Side-chain swaps in a minibinder for tubulin-specific chaperone A

The target was tubulin-specific chaperone A from Acariformes: MADSRVKQLRIKTGVLKRVLKEKEVYEKEVENEKQRLNKMINEAKDEYDIRKQEEVINETLMMLPDCQKRIYNAYNDLKSLLQESEEDLQGTEDFETAKQVLSQVAV

The starting minibinder was: GKKELLKALKEKIEEAREEILEEVKRIDAKDKVDEVKDVFSGRLTNLAILKDEFPDEFSEEDDEEILKLILAVKKEVFRRIEREAKR

In silico complex, binder last:
Amino acid sequence: MADSRVKQLRIKTGVLKRVLKEKEVYEKEVENEKQRLNKMINEAKDEYDIRKQEEVINETLMMLPDCQKRIYNAYNDLKSLLQESEEDLQGTEDFETAKQVLSQVAV
Amino acid sequence: GKKELLKALKEKIEEAREEILEEVKRIDAKDKVDEVKDVFSGRLTNLAILKDEFPDEFSEEDDEEILKLILAVKKEVFRRIEREAKR
């Protein structure tokens, strides 16, 4: 039994799943922060407070390139492991789950 | 159970925050900024993976709460790294 490769499969699948979810949550947070800014503008809040909120949005936006980089690396890392593991692990639950998660990125 | 697991994960993230912020104070080389950001981002993501070992214990709302905490920590750490790189 290739116990070490099964553990690697779970870990690398988990990493890809997490960075995909991180990107989704961060994108949602950007939208929430933009809605908050629009409300501040409509309420004629102080210009200093508006600029501070704009900085908040920019900080969150800067996390998205990091997410994309990590998705790319995690995708390729898992893809390579799947290719190396096919003969031994094809058909296992961990192998099939990894294939499913990989397919979510290709869309 | 579930509440204790969520609390433990939040505590681990806070511990990582403290450790990372102390490590950032020792950053000497501006040309390592992207590498340091990548290492710390990876550290925080690996903590979130612990949740995946207990998939039935976390709701989607719990998961989003954890990821928002990680986002806040990453923003603080990246801000500190940028500040230290300018010294």
């Amino acid at each position: 039994m290739a116990d070490s490769r099964v553990k690697q499969l779970r870990i690398k699948t988990g990493v890809l799943k997490r960075v995909l979810k991180e990107k989704e949550v961060y994108e949602k947070e950007v939208e929430n922060e933009k809605q908050r800014l629009n409300k501040m503008i409509n309420e004629a809040k102080d210009e200093y407070d508006i600029r501070k909120q704009e900085e908040v949005i920019n900080e969150t936006l800067m996390m998205l390139p990091d997410c994309q980089k990590r998705i790319y690396n995690a995708y390729n890392d898992l893809k390579s492991l799947l290719q190396e593991s096919e003969e031994d692990l094809q058909g296992t639950e961990d192998f099939e789950t990894a294939k499913q998660v990989l397919s979510q990125v290709a869309v | 159970g579930k509440k204790e697991l969520l609390k433990a994960l939040k505590e681990k993230i806070e511990e990582a925050r403290e450790e990372i912020l102390e490590e950032v104070k020792r950053i000497d080389a501006k040309d390592k900024v992207d590498e340091v950001k990548d290492v710390f981002s990876g550290r925080l993501t690996n903590l979130a993976i612990l949740k995946d070992e207990f998939p039935d214990e976390f709701s989607e709302e719990d998961d989003e709460e954890i990821l928002k905490l990680i986002l806040a920590v990453k923003k603080e750490v990246f801000r500190r790294i940028e500040r230290e790189a300018k010294r």

Every structure, gain, loss and neutral effect described here was a computational estimate, not a measurement.

The first step applied I49R/I70R/K75M to the starting design, our baseline until something beat it. Binder Ile49 had rested on target Val15 and Arg18, Ile70 had grazed target Glu22 and Tyr26, and Lys75 had formed a salt bridge with target Glu33. These swaps probably impaired binding severely. No reliable pose emerged, so contacts could not show which was responsible.

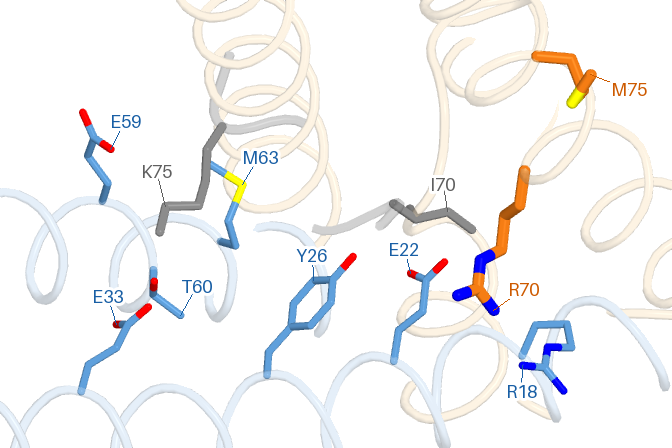
K75M and I70R laid onto the earlier pose, with old side chains gray, new ones orange and target residues, including Glu22, Tyr26 and Glu33, blue. Here and below, any dashes link polar atoms that lie close in one sampled model; the text goes by what most predictions agree on, which may be fewer bonds.

Next came L67R, at a leucine that lay against target Lys21, Glu22 and Val25. The predicted outcome was a less stable complex. The arginine still touched Lys21 but sat near target Arg18, suggesting that nonpolar packing had been traded for charge repulsion.

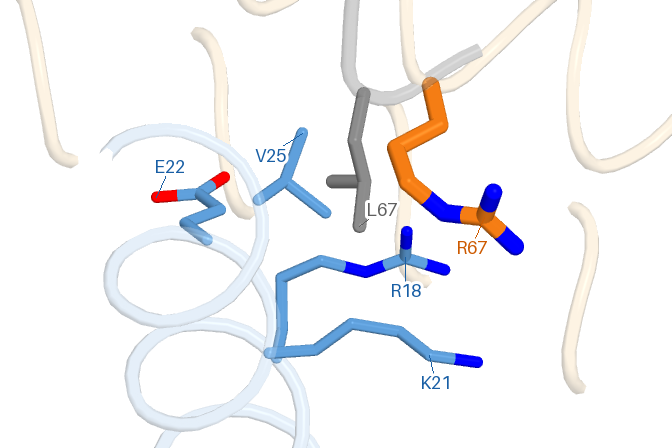
L67R beside target Arg18, Lys21, Glu22 and Val25.

Step three was N46M/L71K/R79L. Binder Asn46 had no steady partner, Leu71 touched target Tyr26, Glu29, Thr60 and Met63, and Arg79 paired with target Glu59. Honestly, the modelled mutant looked like a step backward. Met46 only brushed the target, Lys71 paired with target Glu29 but left Thr60 and Met63, and Leu79 exchanged its salt bridge for packing. Either loss might have mattered.

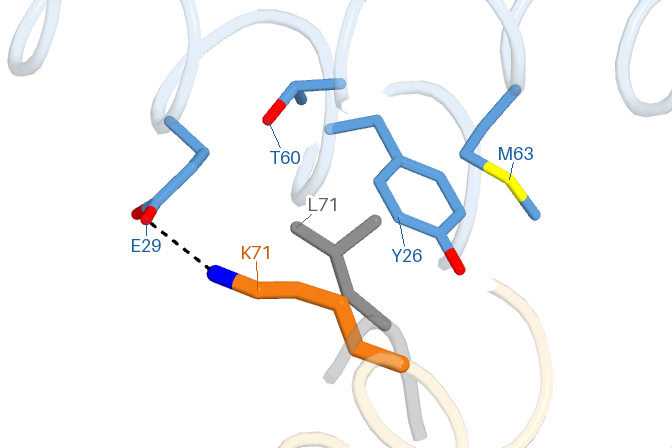
L71K among target Tyr26, Glu29, Thr60 and Met63.

I49M replaced the isoleucine lying on target Val15 and Arg18. Against the baseline, its predicted binding was judged about equivalent, and it was not kept. Methionine held both contacts and added target Gly14, so another nonpolar chain apparently served just as well.

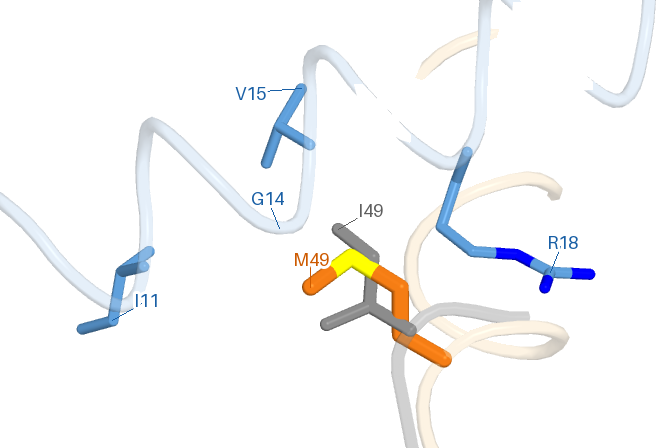
I49M with target Ile11, Gly14, Val15 and Arg18.

D63V/K74F changed two charged binder residues: Asp63 paired with target Arg18, while Lys74 paired with target Asp66 and leaned on Met63. Our model estimated that the swaps diminished binding. Val63 settled against target Lys21 and Phe74 against target Met63, but that packing seemed a poor substitute for the salt bridges.

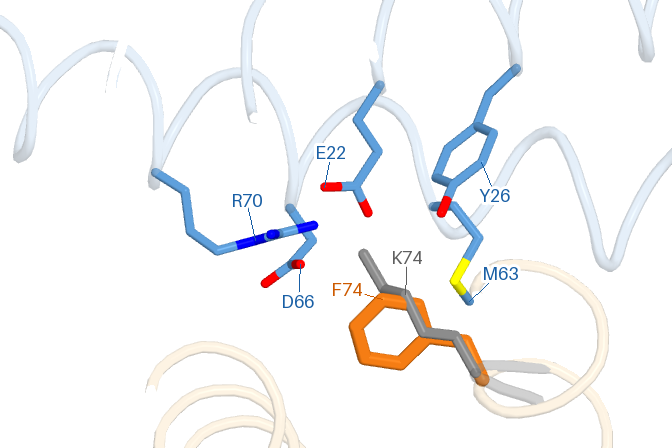
K74F near target Met63, Asp66 and Arg70.

L71G removed the side chain that reached target Tyr26, Glu29, Thr60 and Met63. It probably made little difference to predicted binding, and the baseline stayed. The glycine backbone formed a hydrogen bond to Tyr26, which may have offset whatever the leucine had contributed. A residue with many neighbours was not necessarily essential.

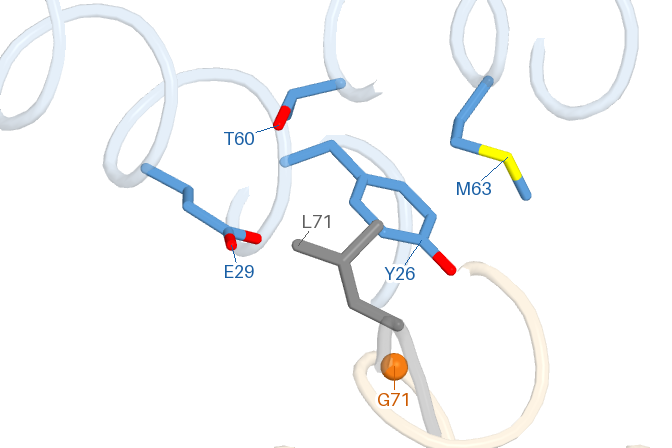
L71G facing target Tyr26, Glu29, Thr60 and Met63.

K74I changed only the lysine that paired with target Asp66 and touched Met63. The computed outcome was a destabilized complex. Isoleucine scarcely reached target Tyr26 and Met63, the pose shifted, and binder Ser41 lost its hydrogen bond to target Asp66. The long, charged lysine had likely helped hold the binder in register.

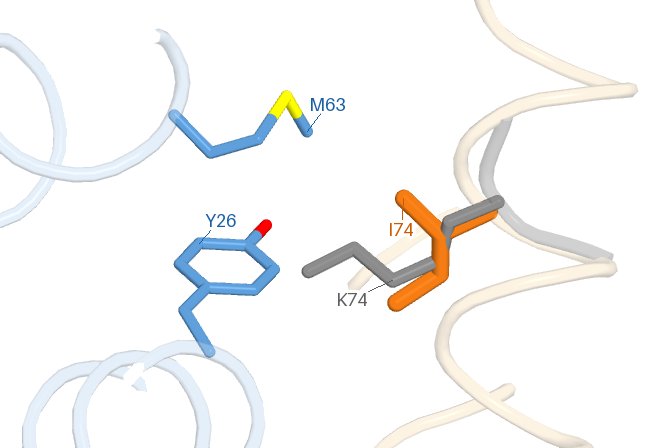
K74I near target Tyr26 and Met63, with the old binder laid onto the new pose.

Then L71K was tried alone, again replacing the leucine against target Tyr26, Glu29, Thr60 and Met63. Frankly, this mutant looked like a setback in the prediction. Lysine gained a salt bridge to Glu29 and lost Thr60 and Met63. Since glycine had been tolerated, the likelier problem was the cost of fitting a long, charged chain here and stripping away its water.

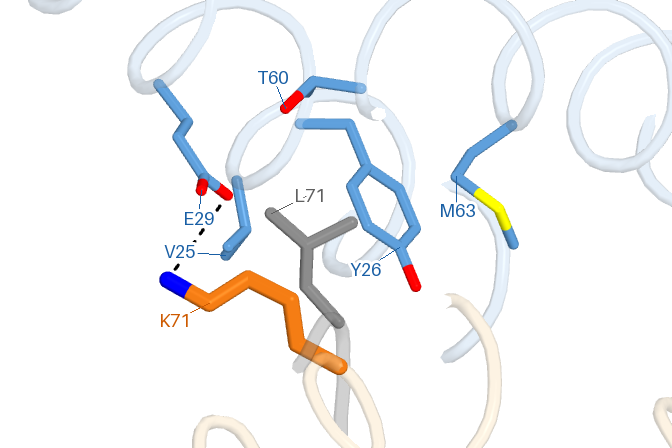
L71K with target Val25, Tyr26, Glu29, Thr60 and Met63.

I49A/D63A/L71E altered the isoleucine on target Val15, the aspartate paired with target Arg18 and the leucine beside target Glu29. Compared with the baseline, its predicted binding was judged far worse. There was no trustworthy pose to inspect, although lost packing, a lost salt bridge and an acid facing Glu29 were all plausible causes.

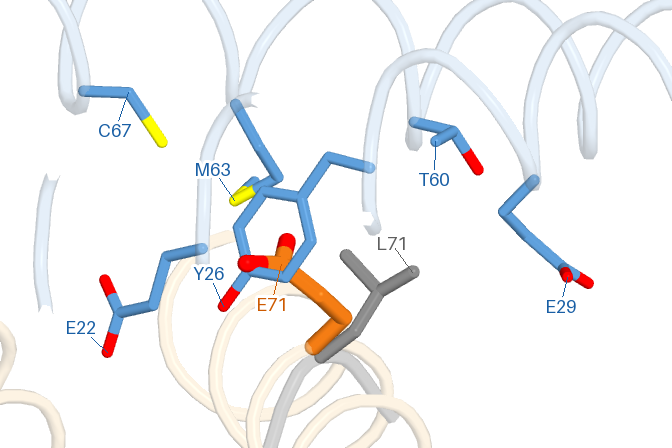
L71E laid onto the earlier pose, near target Tyr26, Glu29 and Met63.

In D63P/L71K/F78H, the same aspartate and leucine changed along with binder Phe78, which rested on target Met63. Our model estimated that binding fell sharply, and it could not place the binder with confidence. L71K had already been unfavorable alone, and proline may have added to the damage by disturbing the third helix.

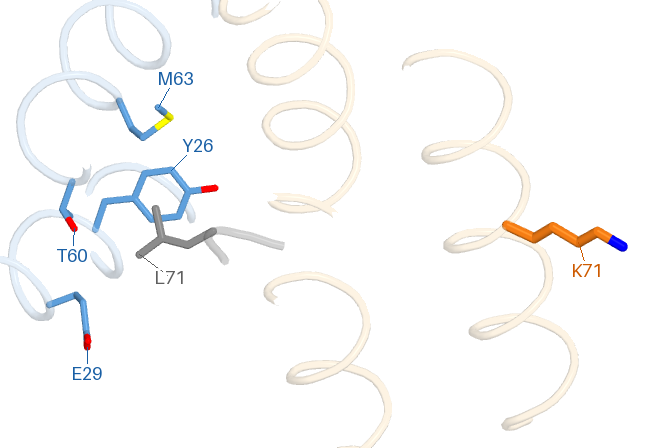
L71K laid onto the earlier pose, near target Tyr26, Glu29, Thr60 and Met63.

I70R, on its own, replaced an isoleucine that only skimmed target Glu22 and Tyr26. It probably impaired binding greatly, according to the model. Again no dependable pose appeared, and such faint contacts did not explain the loss. Perhaps isoleucine supported the binder's own helix packing, or arginine had no room. This swap alone could have accounted for the first step's result.

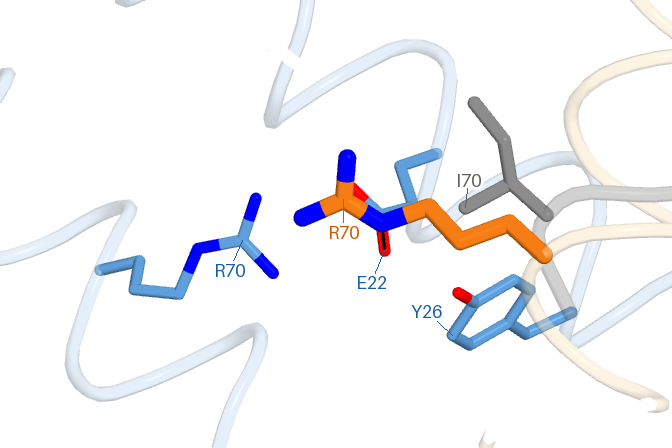
Binder swap I70R with target Glu22, Tyr26 and Arg70.

S41R/A48E moved to the second helix, where Ser41 hydrogen-bonded to target Asp66 and Ala48 lightly touched target Arg18. The predicted outcome was a weaker complex. Both new residues formed salt bridges with those partners, but Arg41 also approached target Lys69 and Arg70, and Glu48 approached target Glu22. Binder Lys74 lost its bridge to Asp66 as well. On this mixed surface, repulsion and competition may have outweighed the new pairs.

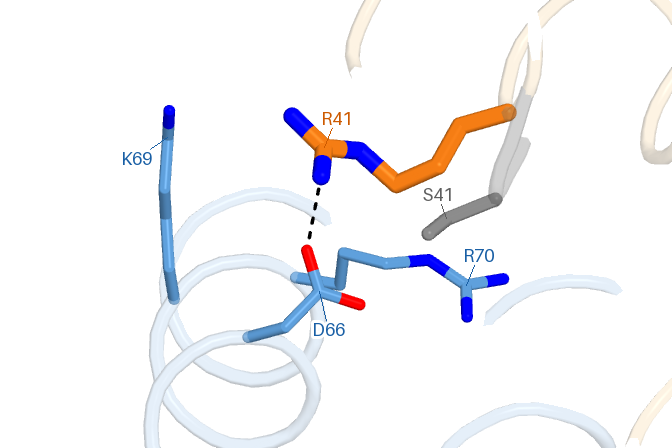
S41R beside target Asp66, Lys69 and Arg70.

E60K/D63S/K75H replaced the binder residues paired with target Lys21, Arg18 and Glu33, respectively. Honestly, the computed mutant looked like a long step backward. Lys60 and Ser63 found no lasting partners, while His75 lay against target Thr60 and Met63 without a salt bridge. Removing so much charge pairing at once was the likely cause.

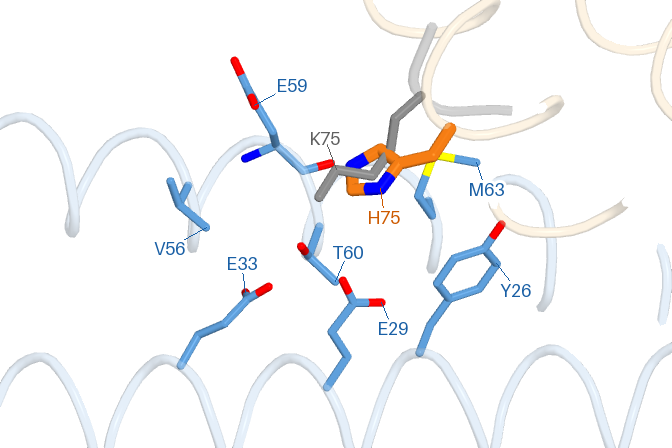
K75H among target Glu33, Glu59, Thr60 and Met63.

K74D/R79K changed the binder's partners for target Asp66 and Glu59. Set beside the baseline, its modelled binding was judged worse. Lys79 preserved the bridge to Glu59, whereas Asp74 turned to target Arg70 and gave up Asp66 and Met63. That made position 74 the stronger suspect, in line with K74I.

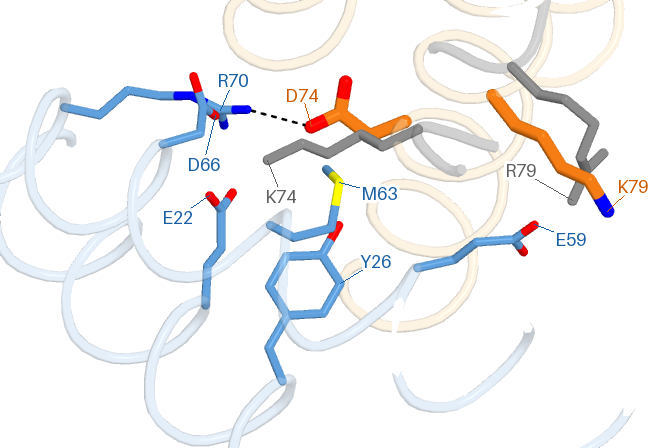
K74D and R79K with target Glu59, Met63, Asp66 and Arg70.

L71A shortened the leucine that met target Tyr26, Glu29, Thr60 and Met63. Our model estimated that it boosted binding, and this became the baseline. Alanine nestled against target Val25 and Tyr26, with a backbone hydrogen bond to Tyr26. A small residue apparently let the backbone approach, as glycine had, while the methyl group added packing and likely favored the helix.

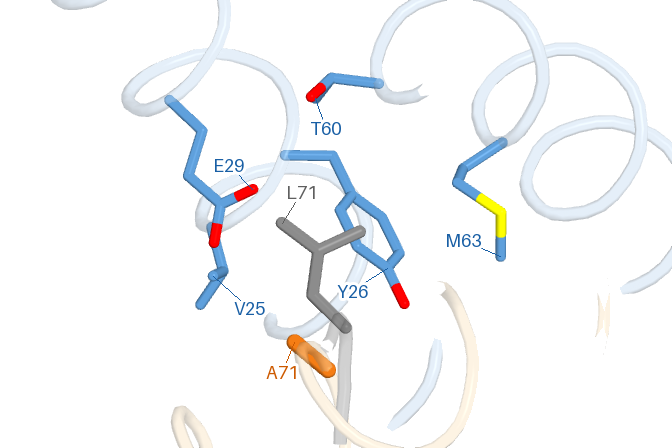
L71A with target Val25, Tyr26, Glu29, Thr60 and Met63.

On that background came G42D/K51M/D63E. Binder Gly42 had hardly reached target Arg70, Lys51 sat near the like charge of target Arg18, and Asp63 now paired with target Arg18 and Lys21. Together they probably improved predicted binding, and all were carried forward. Asp42 and Met51 made only glancing contacts, and Glu63 kept the bridge to Arg18. Making the binder more negative opposite these basic residues may have helped, though no swap was tested alone.

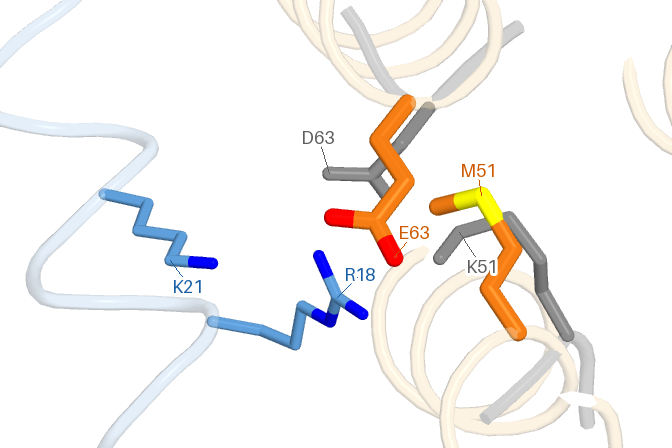
D63E and K51M near target Arg18 and Lys21.

A29V/E63D changed a binder loop alanine with no steady target contact and returned the glutamate paired with target Arg18 to aspartate. The predicted outcome was a more stable complex, which became the baseline. Neither new residue held a steady contact, so local chemistry did not explain the gain. Elsewhere, binder Ser41 regained its hydrogen bond to target Asp66 and binder Ile49 reached target Ile11, while some other packing was lost.

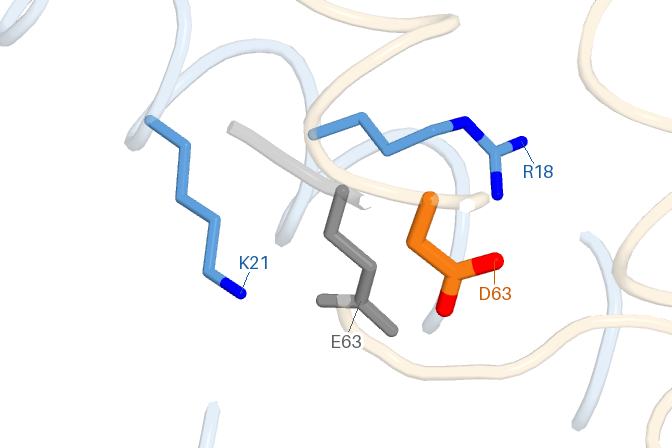
E63D with target Arg18 and Lys21.

D42L/R79A replaced binder Asp42, by now paired with target Arg70, and binder Arg79, paired with target Glu59. Honestly, the mutant looked like a wash in the model, and it was not kept. Leu42 just brushed Arg70, and Ala79 still touched Glu59. Those salt bridges were apparently dispensable, or new packing elsewhere made up for them.

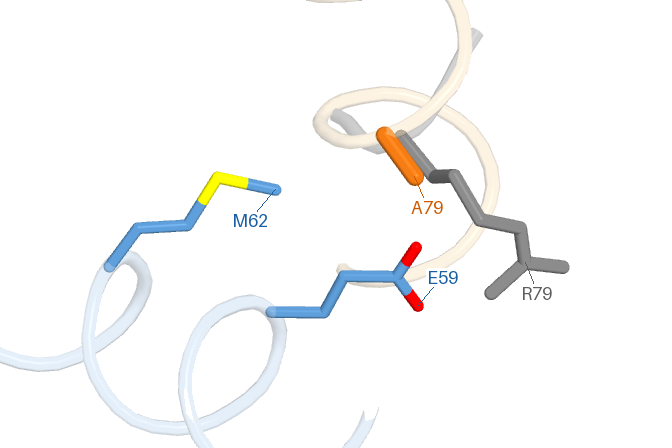
R79A beside target Glu59 and Met62.

The best design overall thus carried A29V/G42D/K51M/L71A. Its interface was modelled with confidence, and it was predicted to bind far better than the start: GKKELLKALKEKIEEAREEILEEVKRIDVKDKVDEVKDVFSDRLTNLAILMDEFPDEFSEEDDEEILKLIAAVKKEVFRRIEREAKR

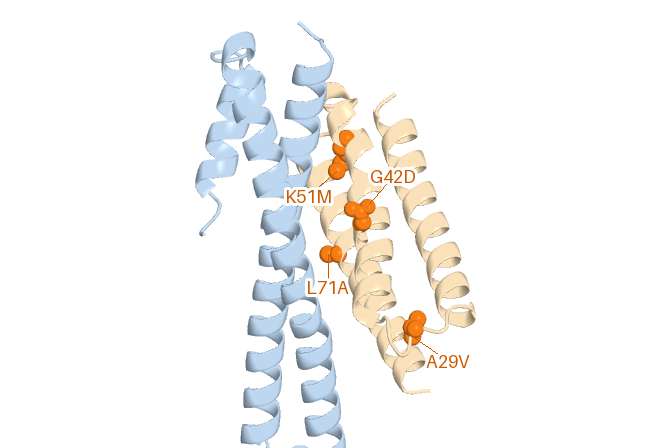
The whole final complex, with the target pale blue, the binder pale orange and side chains that differ from the start as orange spheres.

So what did this target want? The predictions favored an interface carried by the binder's second and third helices. On the second, they favored a nonpolar residue at 49, isoleucine or methionine, against target Val15, and a small, polar Ser41 beside target Asp66. The best design also set binder Asp38, Asp42 and Asp52 opposite target Lys69, Arg70 and Arg18, with a neutral residue at 51, though their separate contributions were not established.

On the third helix, the predictions favored alanine at 71 against target Tyr26, nonpolar Leu67 and Ile70, and lysine at 74, which ended up paired with target Glu22. Binder Lys75, between target Glu29 and Glu33, and binder Phe78, on target Met62 and Met63, also looked worth keeping, although they were changed only in combinations. The things to avoid were arginine at binder position 67 or 70, lysine at 71, removing several salt bridges along the third helix together, and adding a charge whose partner was flanked by like charges.